# Design review: a minibinder for an Archangiaceae Knr4/Smi1-like protein

The target is a Knr4/Smi1-like domain-containing protein from Archangiaceae.

Target sequence: MVTPMSRLLEEVSREHFPNPPATPEELEAFERRVGWKLDPDLRAFYLHCNGASLIRRPDSPYELFPLSKIVRARVAIRGKDDDSRGPASMYALCYVRDSNYVVVDVSRQVDGRYPLIDGDRETWPNLEYCTQIASSFSEFLEQVLRTRRSLYWLGE

Starting binder: GRRLTAAEREEAREAVRRALIANGATPDELERAMATFQEREEARTLDSVPRFLRHVLPPIRRR

In silico complex, binder last:
Amino acid sequence: MVTPMSRLLEEVSREHFPNPPATPEELEAFERRVGWKLDPDLRAFYLHCNGASLIRRPDSPYELFPLSKIVRARVAIRGKDDDSRGPASMYALCYVRDSNYVVVDVSRQVDGRYPLIDGDRETWPNLEYCTQIASSFSEFLEQVLRTRRSLYWLGE
Amino acid sequence: GRRLTAAEREEAREAVRRALIANGATPDELERAMATFQEREEARTLDSVPRFLRHVLPPIRRR
């Protein structure tokens, strides 16, 4: 059973630290800047809050970036916007700890949603070591809110 | 962290190699992971070893 985004966002507001909402105009400006459309889960999230700190004490929080700070993963992780540092279709949405990022891959969709993968300074851009975090942003958000440990996709 | 000396880079490579073998890496997995680690070796610090392994070992263990 899939938890509706509205329920997840209510929990974010109740128990975490959401930023003020982005405006539709800010979403449009973001989409012009990056050249791709926010999927329905991402759009719902950013209209609710323009980034958030999702608390997992005593573990590290998830820091979801405001739209203005979303850049290509190769820029966020490796400091330059060129193809030798990773695919142009991958963008950093979230930071957790120790140079670990949550990356969206906008080259693929399942049911209109972009998948999320792990990105880290020590292995990027070798995608062989980029564990898939979730099939969609809503799945990711639910897993973050349900799982006590941060970085749930890296195992023990 | 500071850049590693040549001796420290050798120690880091060996530590990564030993950990991969201990976790059941095949020869091909070991070769690819070591090549990845040695890329950008001059930018790595001692903290790089545990961070690298954190991301490389899960695909190997899940096999």

All structures and binding outcomes described here are computed, and none has been measured.

## Step 1: R40D

R40, in the binder's helix 2, hydrogen-bonds to the backbone of target R121 and lies against target R78 despite their like charges. With aspartate here, predicted affinity falls below that of the reference, the best design so far, which remains the starting binder. The variant cannot be placed reliably. A negative charge might seem to suit R78, but arginine's reach to the target backbone probably matters more.

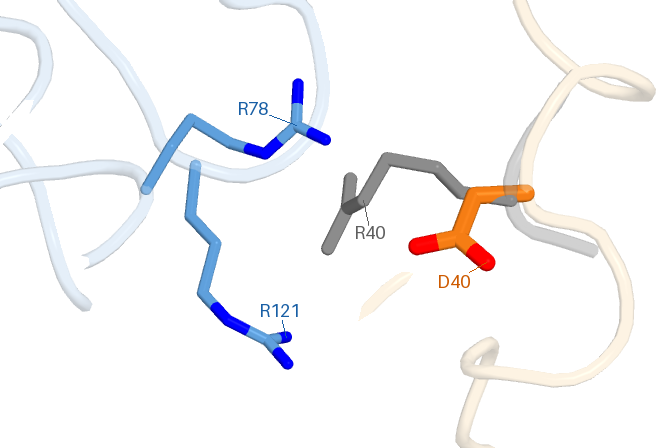
R40D overlaid on the earlier pose, with the old side chain in gray, the new one in orange and target R78 and R121 in blue. Each close-up shows one of several predicted models, with close polar atoms joined by dashes; a bond that most other predictions lack is treated as absent in the text.

## Step 2: R51N

Binder R51, in helix 3, forms a salt bridge with target D98 and rests against target E122. The asparagine variant is predicted to bind far worse and finds no dependable pose. A short, neutral amide cannot keep the salt bridge, which the starting design appears to rely on.

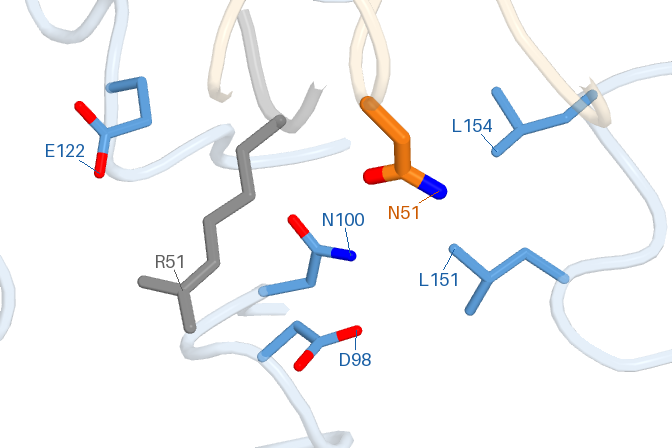
R51N with target D98, N100, E122, L151 and L154.

## Step 3: T36Q

T36, in binder helix 2, hydrogen-bonds to target N126 and packs against target Y129. Glutamine makes the modelled interaction much weaker and leaves the binder's position uncertain. It can also form hydrogen bonds, so the likely problem is a longer, more flexible side chain where compact threonine fits.

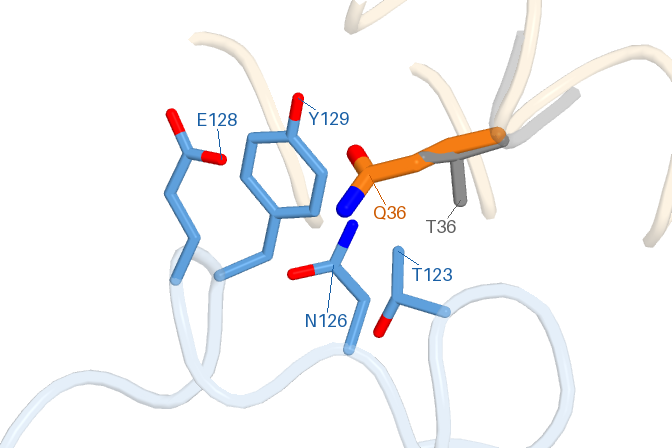
T36Q overlaid on the earlier pose, with target T123, N126, E128 and Y129.

## Step 4: V56W

Binder V56 makes a nonpolar contact with target Y129 from helix 3. Predicted affinity falls sharply with tryptophan. No trustworthy pose emerges, but the indole ring is plausibly too large for the space beside the tyrosine.

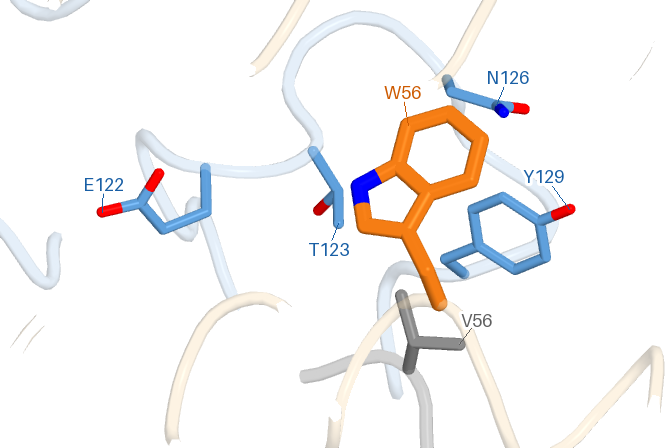
V56W with target E122, T123, N126 and Y129.

## Step 5: R44H

R44, in the loop between binder helices 2 and 3, holds target E122 through a salt bridge and a hydrogen bond to its backbone. The histidine variant is predicted to bind worse, and its placement is unresolved. Shorter and mostly uncharged, histidine probably cannot engage the carboxylate and the backbone together.

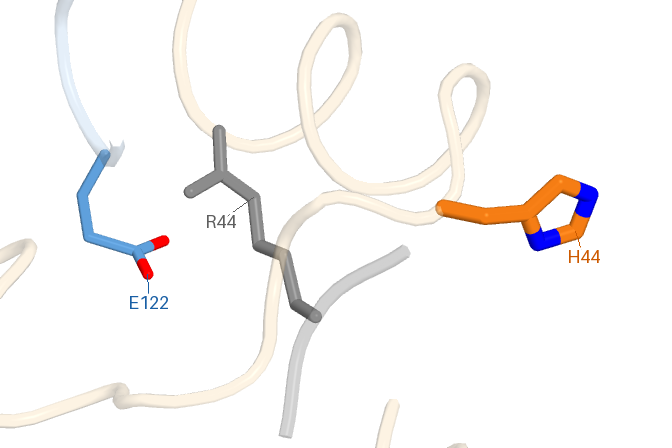
R44H overlaid on the earlier pose, with target E122.

## Step 6: S48Y

S48, in binder helix 3, also hydrogen-bonds to target E122. With tyrosine, the modelled interface deteriorates severely, and the starting design stays the reference. The new contacts cannot be read with confidence. Tyrosine keeps a hydroxyl but carries it on a bulky ring, which may crowd the binder residues gathered around E122.

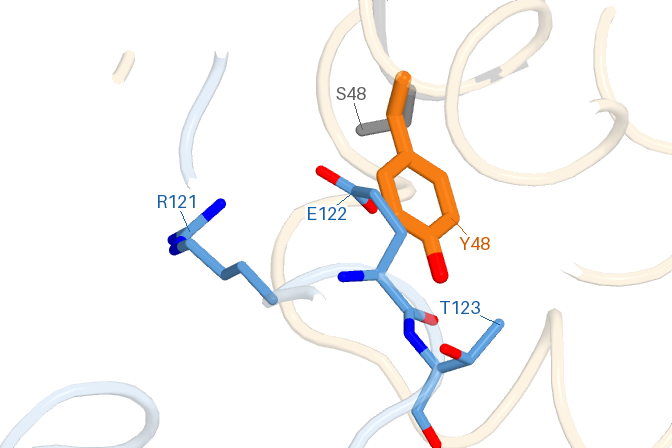
S48Y overlaid on the earlier pose, with target R121, E122 and T123.

## Step 7: A43D

A43 sits at the end of binder helix 2 and has no consistent contact with the target. Predicted affinity rises greatly with aspartate, and this variant becomes the reference. D43 has no lasting partner on the target either, so direct contacts do not explain the gain. Its negative charge might ease the concentration of positive charge around binder R40 and R44 and target R78 and R121.

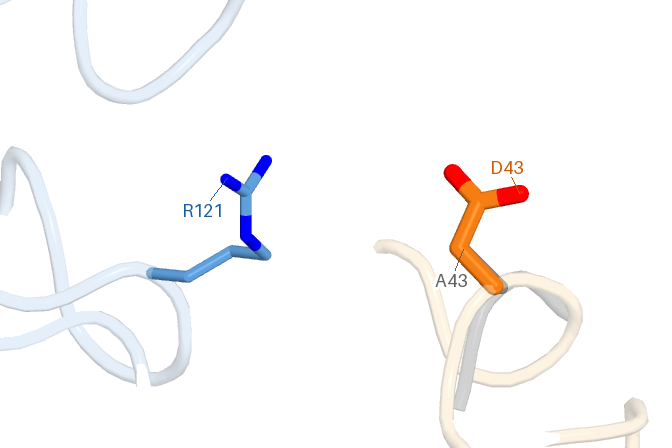
A43D with target R121.

## Step 8: P59A

Binder P59, in helix 3, only grazes target E128. The modelled interaction gets stronger with alanine, and the reference now carries A43D+P59A. A59 packs against target Y129, although binder R62 loses its hydrogen bond to the backbone of target W153. The benefit may come from the new packing, from removing a proline that strains the helix, or from both.

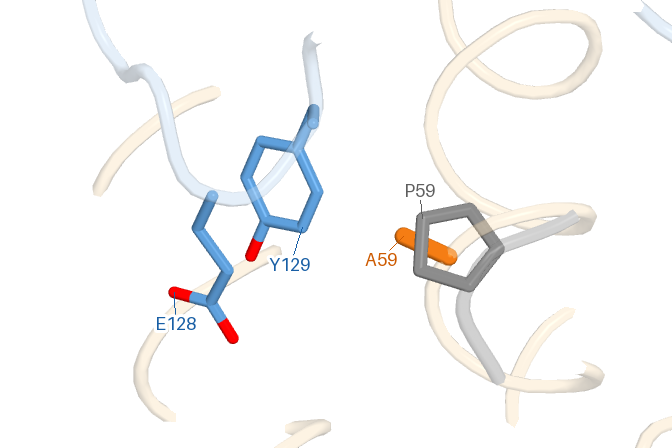
P59A with target E128 and Y129.

## Step 9: R40Y+H55L

Binder R40 lies against target R78 and bonds to the backbone of target R121. H55, in binder helix 3, hydrogen-bonds to target N100 and D118 and packs against D120 and L154. The double mutant is predicted to bind worse and is set aside.

Y40 keeps only the R78 contact, while L55 touches target D120 and T123 without hydrogen bonding. Binder T36 gains contact with T123, but binder R54 loses target D98 and N100, and binder P58 leaves L154. Lost polar contacts are a likely cause, though neither mutation can be singled out.

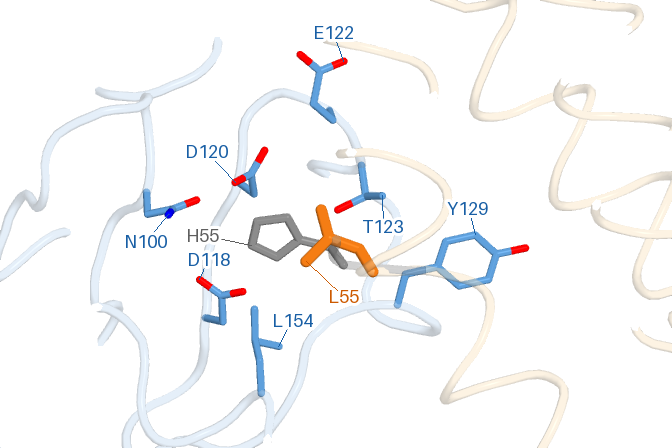
H55L with target N100, D118, D120, E122, T123, Y129 and L154.

## Step 10: F52G+H55N

In binder helix 3, F52 rests on target E122 and T123, and H55 sits among target N100, D118, D120 and L154. Replacing both makes predicted affinity fall steeply, with no convincing pose. Glycine removes the aromatic surface and tends to loosen a helix, while asparagine may not reach histidine's partners. Either could account for the loss.

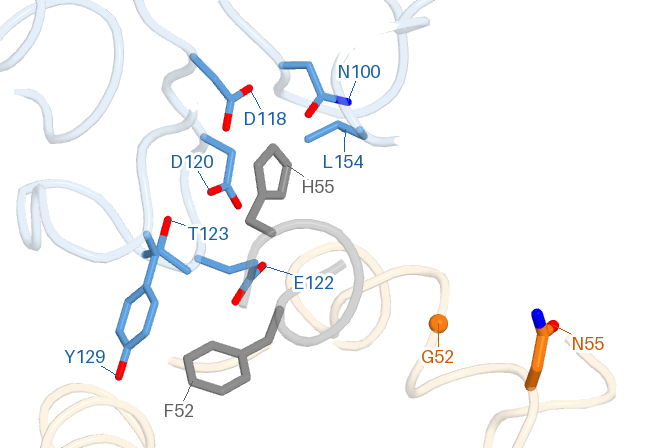
F52G+H55N overlaid on the earlier pose, with target N100, D118, D120, E122, T123, Y129 and L154.

## Step 11: A59R

Binder A59 presents its small side chain to target Y129. With arginine, the modelled interaction gets weaker, so alanine stays. R59 still touches Y129 and adds a hydrogen bond to the backbone of target E128. Binder R32 gains packing on E128, while binder R62 loses its hydrogen bond to target T131. The additions apparently fail to offset that loss and the cost of confining a long, charged side chain.

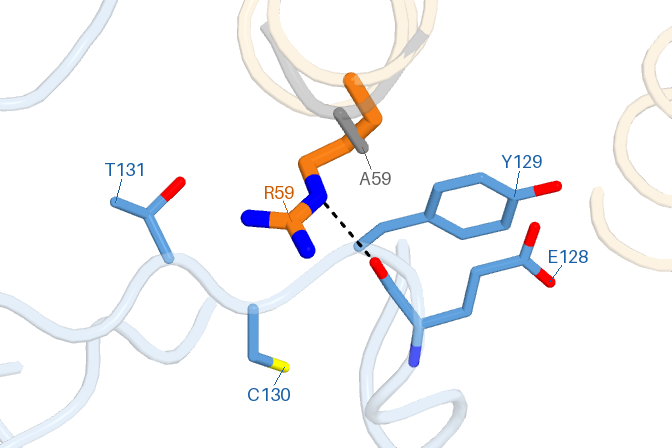
A59R with target E128, Y129, C130 and T131.

## Step 12: A33L+A59G

Both binder alanines meet target Y129, A33 through a backbone hydrogen bond from helix 2 and A59 through packing from helix 3. This pair is predicted to bind much worse, and its bound arrangement is uncertain. Leucine may obstruct the close approach of helix 2, and glycine may cost helix 3 both packing and stability, but their effects are not separated.

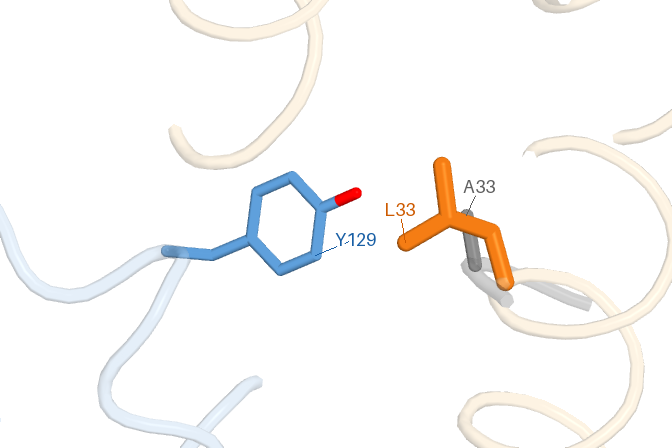
A33L with target Y129.

## Step 13: T45S+H55R

T45, in the binder's loop, has no regular target partner, whereas binder H55 hydrogen-bonds to target N100 and D118. The modelled interface deteriorates markedly, and the reference is unchanged.

S45 remains unengaged. R55 looks well matched, keeping the N100 bond, forming salt bridges with target D118 and D120, and packing against D120, T123 and L154. Yet as in step 9, binder R54 loses target D98 and N100, and binder P58 loses L154. This repetition suggests that replacing H55 disturbs its neighbours, although T45S may contribute.

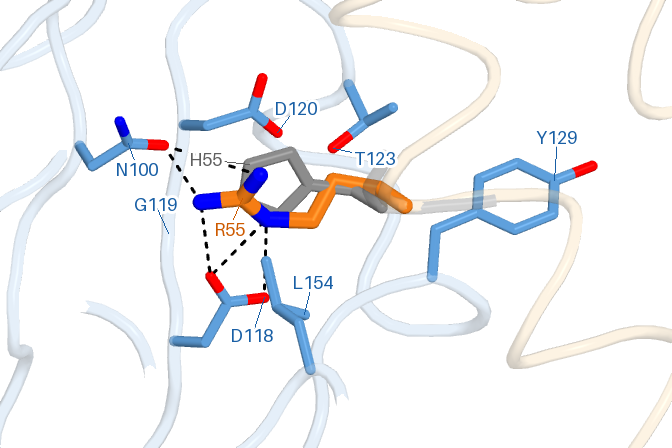
H55R with target N100, D118, G119, D120, T123, Y129 and L154.

## Step 14: R51N+P58E

Binder R51 packs against target D98 and E122 and forms a salt bridge with D98. Further along helix 3, binder P58 rests on target L154. Predicted affinity rises, and both mutations join A43D+P59A in the reference.

N51 only brushes D98 and E122. E58 keeps the L154 contact and adds a hydrogen bond to the backbone of target G155. Binder R62 trades its bond to target T131 for one to the W153 backbone, and binder R54 loses its bond to target N100. Since R51N alone is costly in step 2, P58E plausibly supplies the gain. However, it is not tested alone, and A43D+P59A may have made R51 more dispensable.

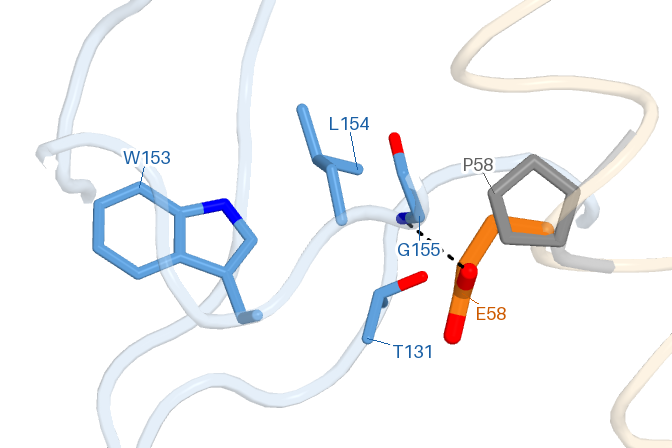
P58E with target T131, W153, L154 and G155.

## Step 15: R32Y+R61D

R32, in binder helix 2, packs against target E128 and forms a salt bridge with it. R61, in binder helix 3, has only a glancing contact with target G155. The modelled interaction gets far weaker with this pair. Y32 lies against target E128 and Y129 without the salt bridge, and D61 makes no persistent contact. Losing the charge pair may matter, as may removing R61.

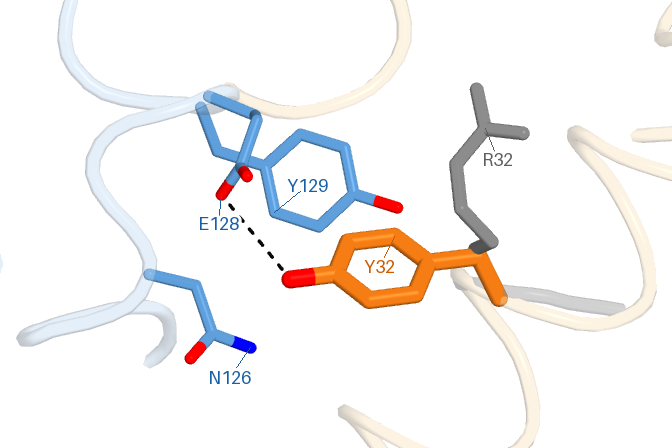
R32Y with target N126, E128 and Y129.

## Step 16: R32K+R40Y

In binder helix 2, R32 pairs with and packs against target E128, while R40 contacts target R78 and the R121 backbone, close to both positive charges. Predicted affinity falls, and neither mutation is kept.

K32 retains the salt bridge but not the packing. Y40 touches R78 without the backbone bond, and binder D43 gains a salt bridge with R78. Better charge matching seems not to repay the contacts that the arginines provide.

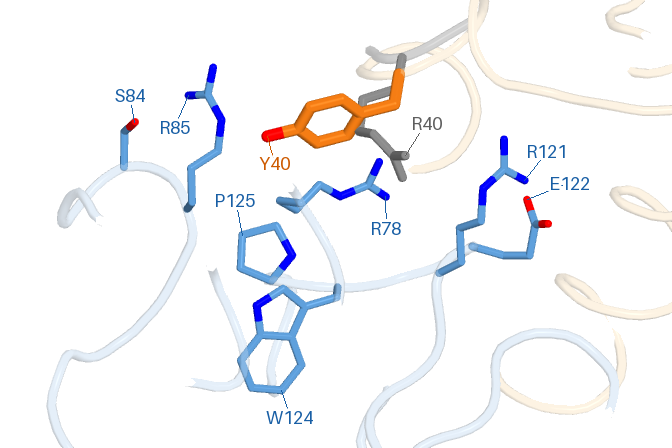
R40Y with target R78, S84, R85, R121, E122, W124 and P125.

## Step 17: T36R+V56I

Binder T36 and V56 approach target Y129 from helices 2 and 3, and T36 also hydrogen-bonds to target N126. The variant is predicted to bind worse than the reference. All those contacts survive, and R36 adds packing on N126 and a salt bridge with target E128, while binder H55 gains contact with target T123. The contacts do not explain the decline, though extra bulk around Y129 is a possible cause.

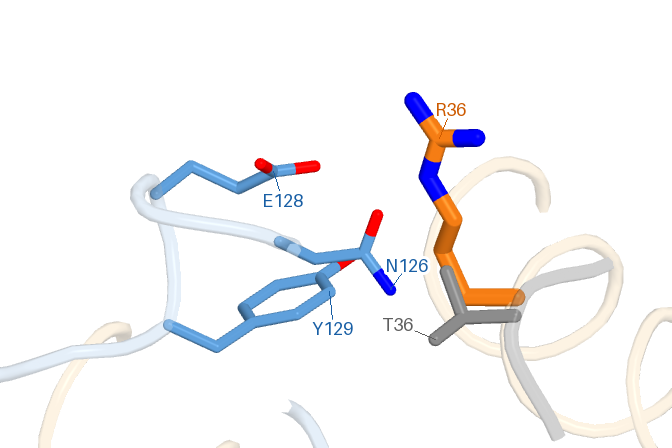
T36R with target N126, E128 and Y129.

## Step 18: R61Y

Binder R61, near the end of helix 3, scarcely reaches target G155. With tyrosine, the modelled interface deteriorates sharply, and the reference stands. Y61 packs against the target's R57, outside the site the reference occupies, which hints at a shifted binding mode. Together with step 15, this suggests that R61 matters more than its faint contact implies.

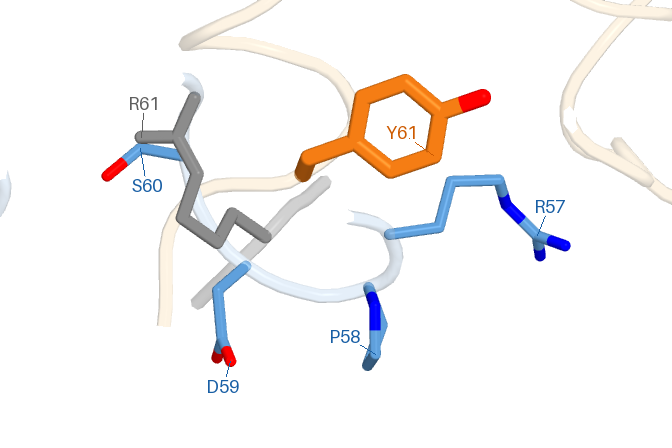
R61Y with the old binder overlaid on the new pose, beside the target's R57, P58, D59 and S60.

## The resulting design: A43D+R51N+P58E+P59A

The best design of the series is the reference from step 14. It is predicted to bind far better than the starting binder, and its interface is modelled with confidence. In this model, binder D43 also makes a backbone hydrogen bond to target R121.

Final binder: GRRLTAAEREEAREAVRRALIANGATPDELERAMATFQEREEDRTLDSVPNFLRHVLEAIRRR

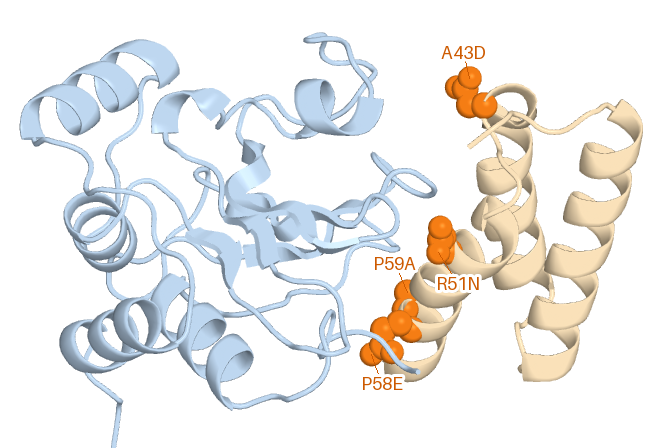
The whole final complex, with the target in pale blue, the binder in pale orange and the side chains that differ from the start as orange spheres.

## What this target wants from a binder

The predictions favor compact side chains around target Y129: alanine at binder positions 33 and 59, a small hydrogen-bonding threonine at 36 and valine at 56. Every variant that enlarges one of these is predicted to bind worse, though A33 is changed only in combination.

Around target E122, they favor a long cation, a small hydroxyl and an aromatic ring, supplied by binder R44, S48 and F52. Arginine is also preferred at binder position 40, where it reaches the target R121 backbone, and probably at 32, opposite target E128.

Along binder helix 3, the preferred arrangement keeps H55 bonded to target N100 and D118, although H55 is never mutated alone, and R54 paired with target D98. Binder E58 and R62 engage the target's W153 to G155 stretch. The models favor E58 and A59 over prolines, and an acid at binder position 43. Giving up binder R51 is tolerated here only alongside those changes.

The predictions argue against adding bulk beside target Y129 or E122, and against assuming that a lightly engaged residue such as binder R61 is free to change. An extra salt bridge is not enough to recommend a mutation either, since several variants gain one while predicted affinity falls.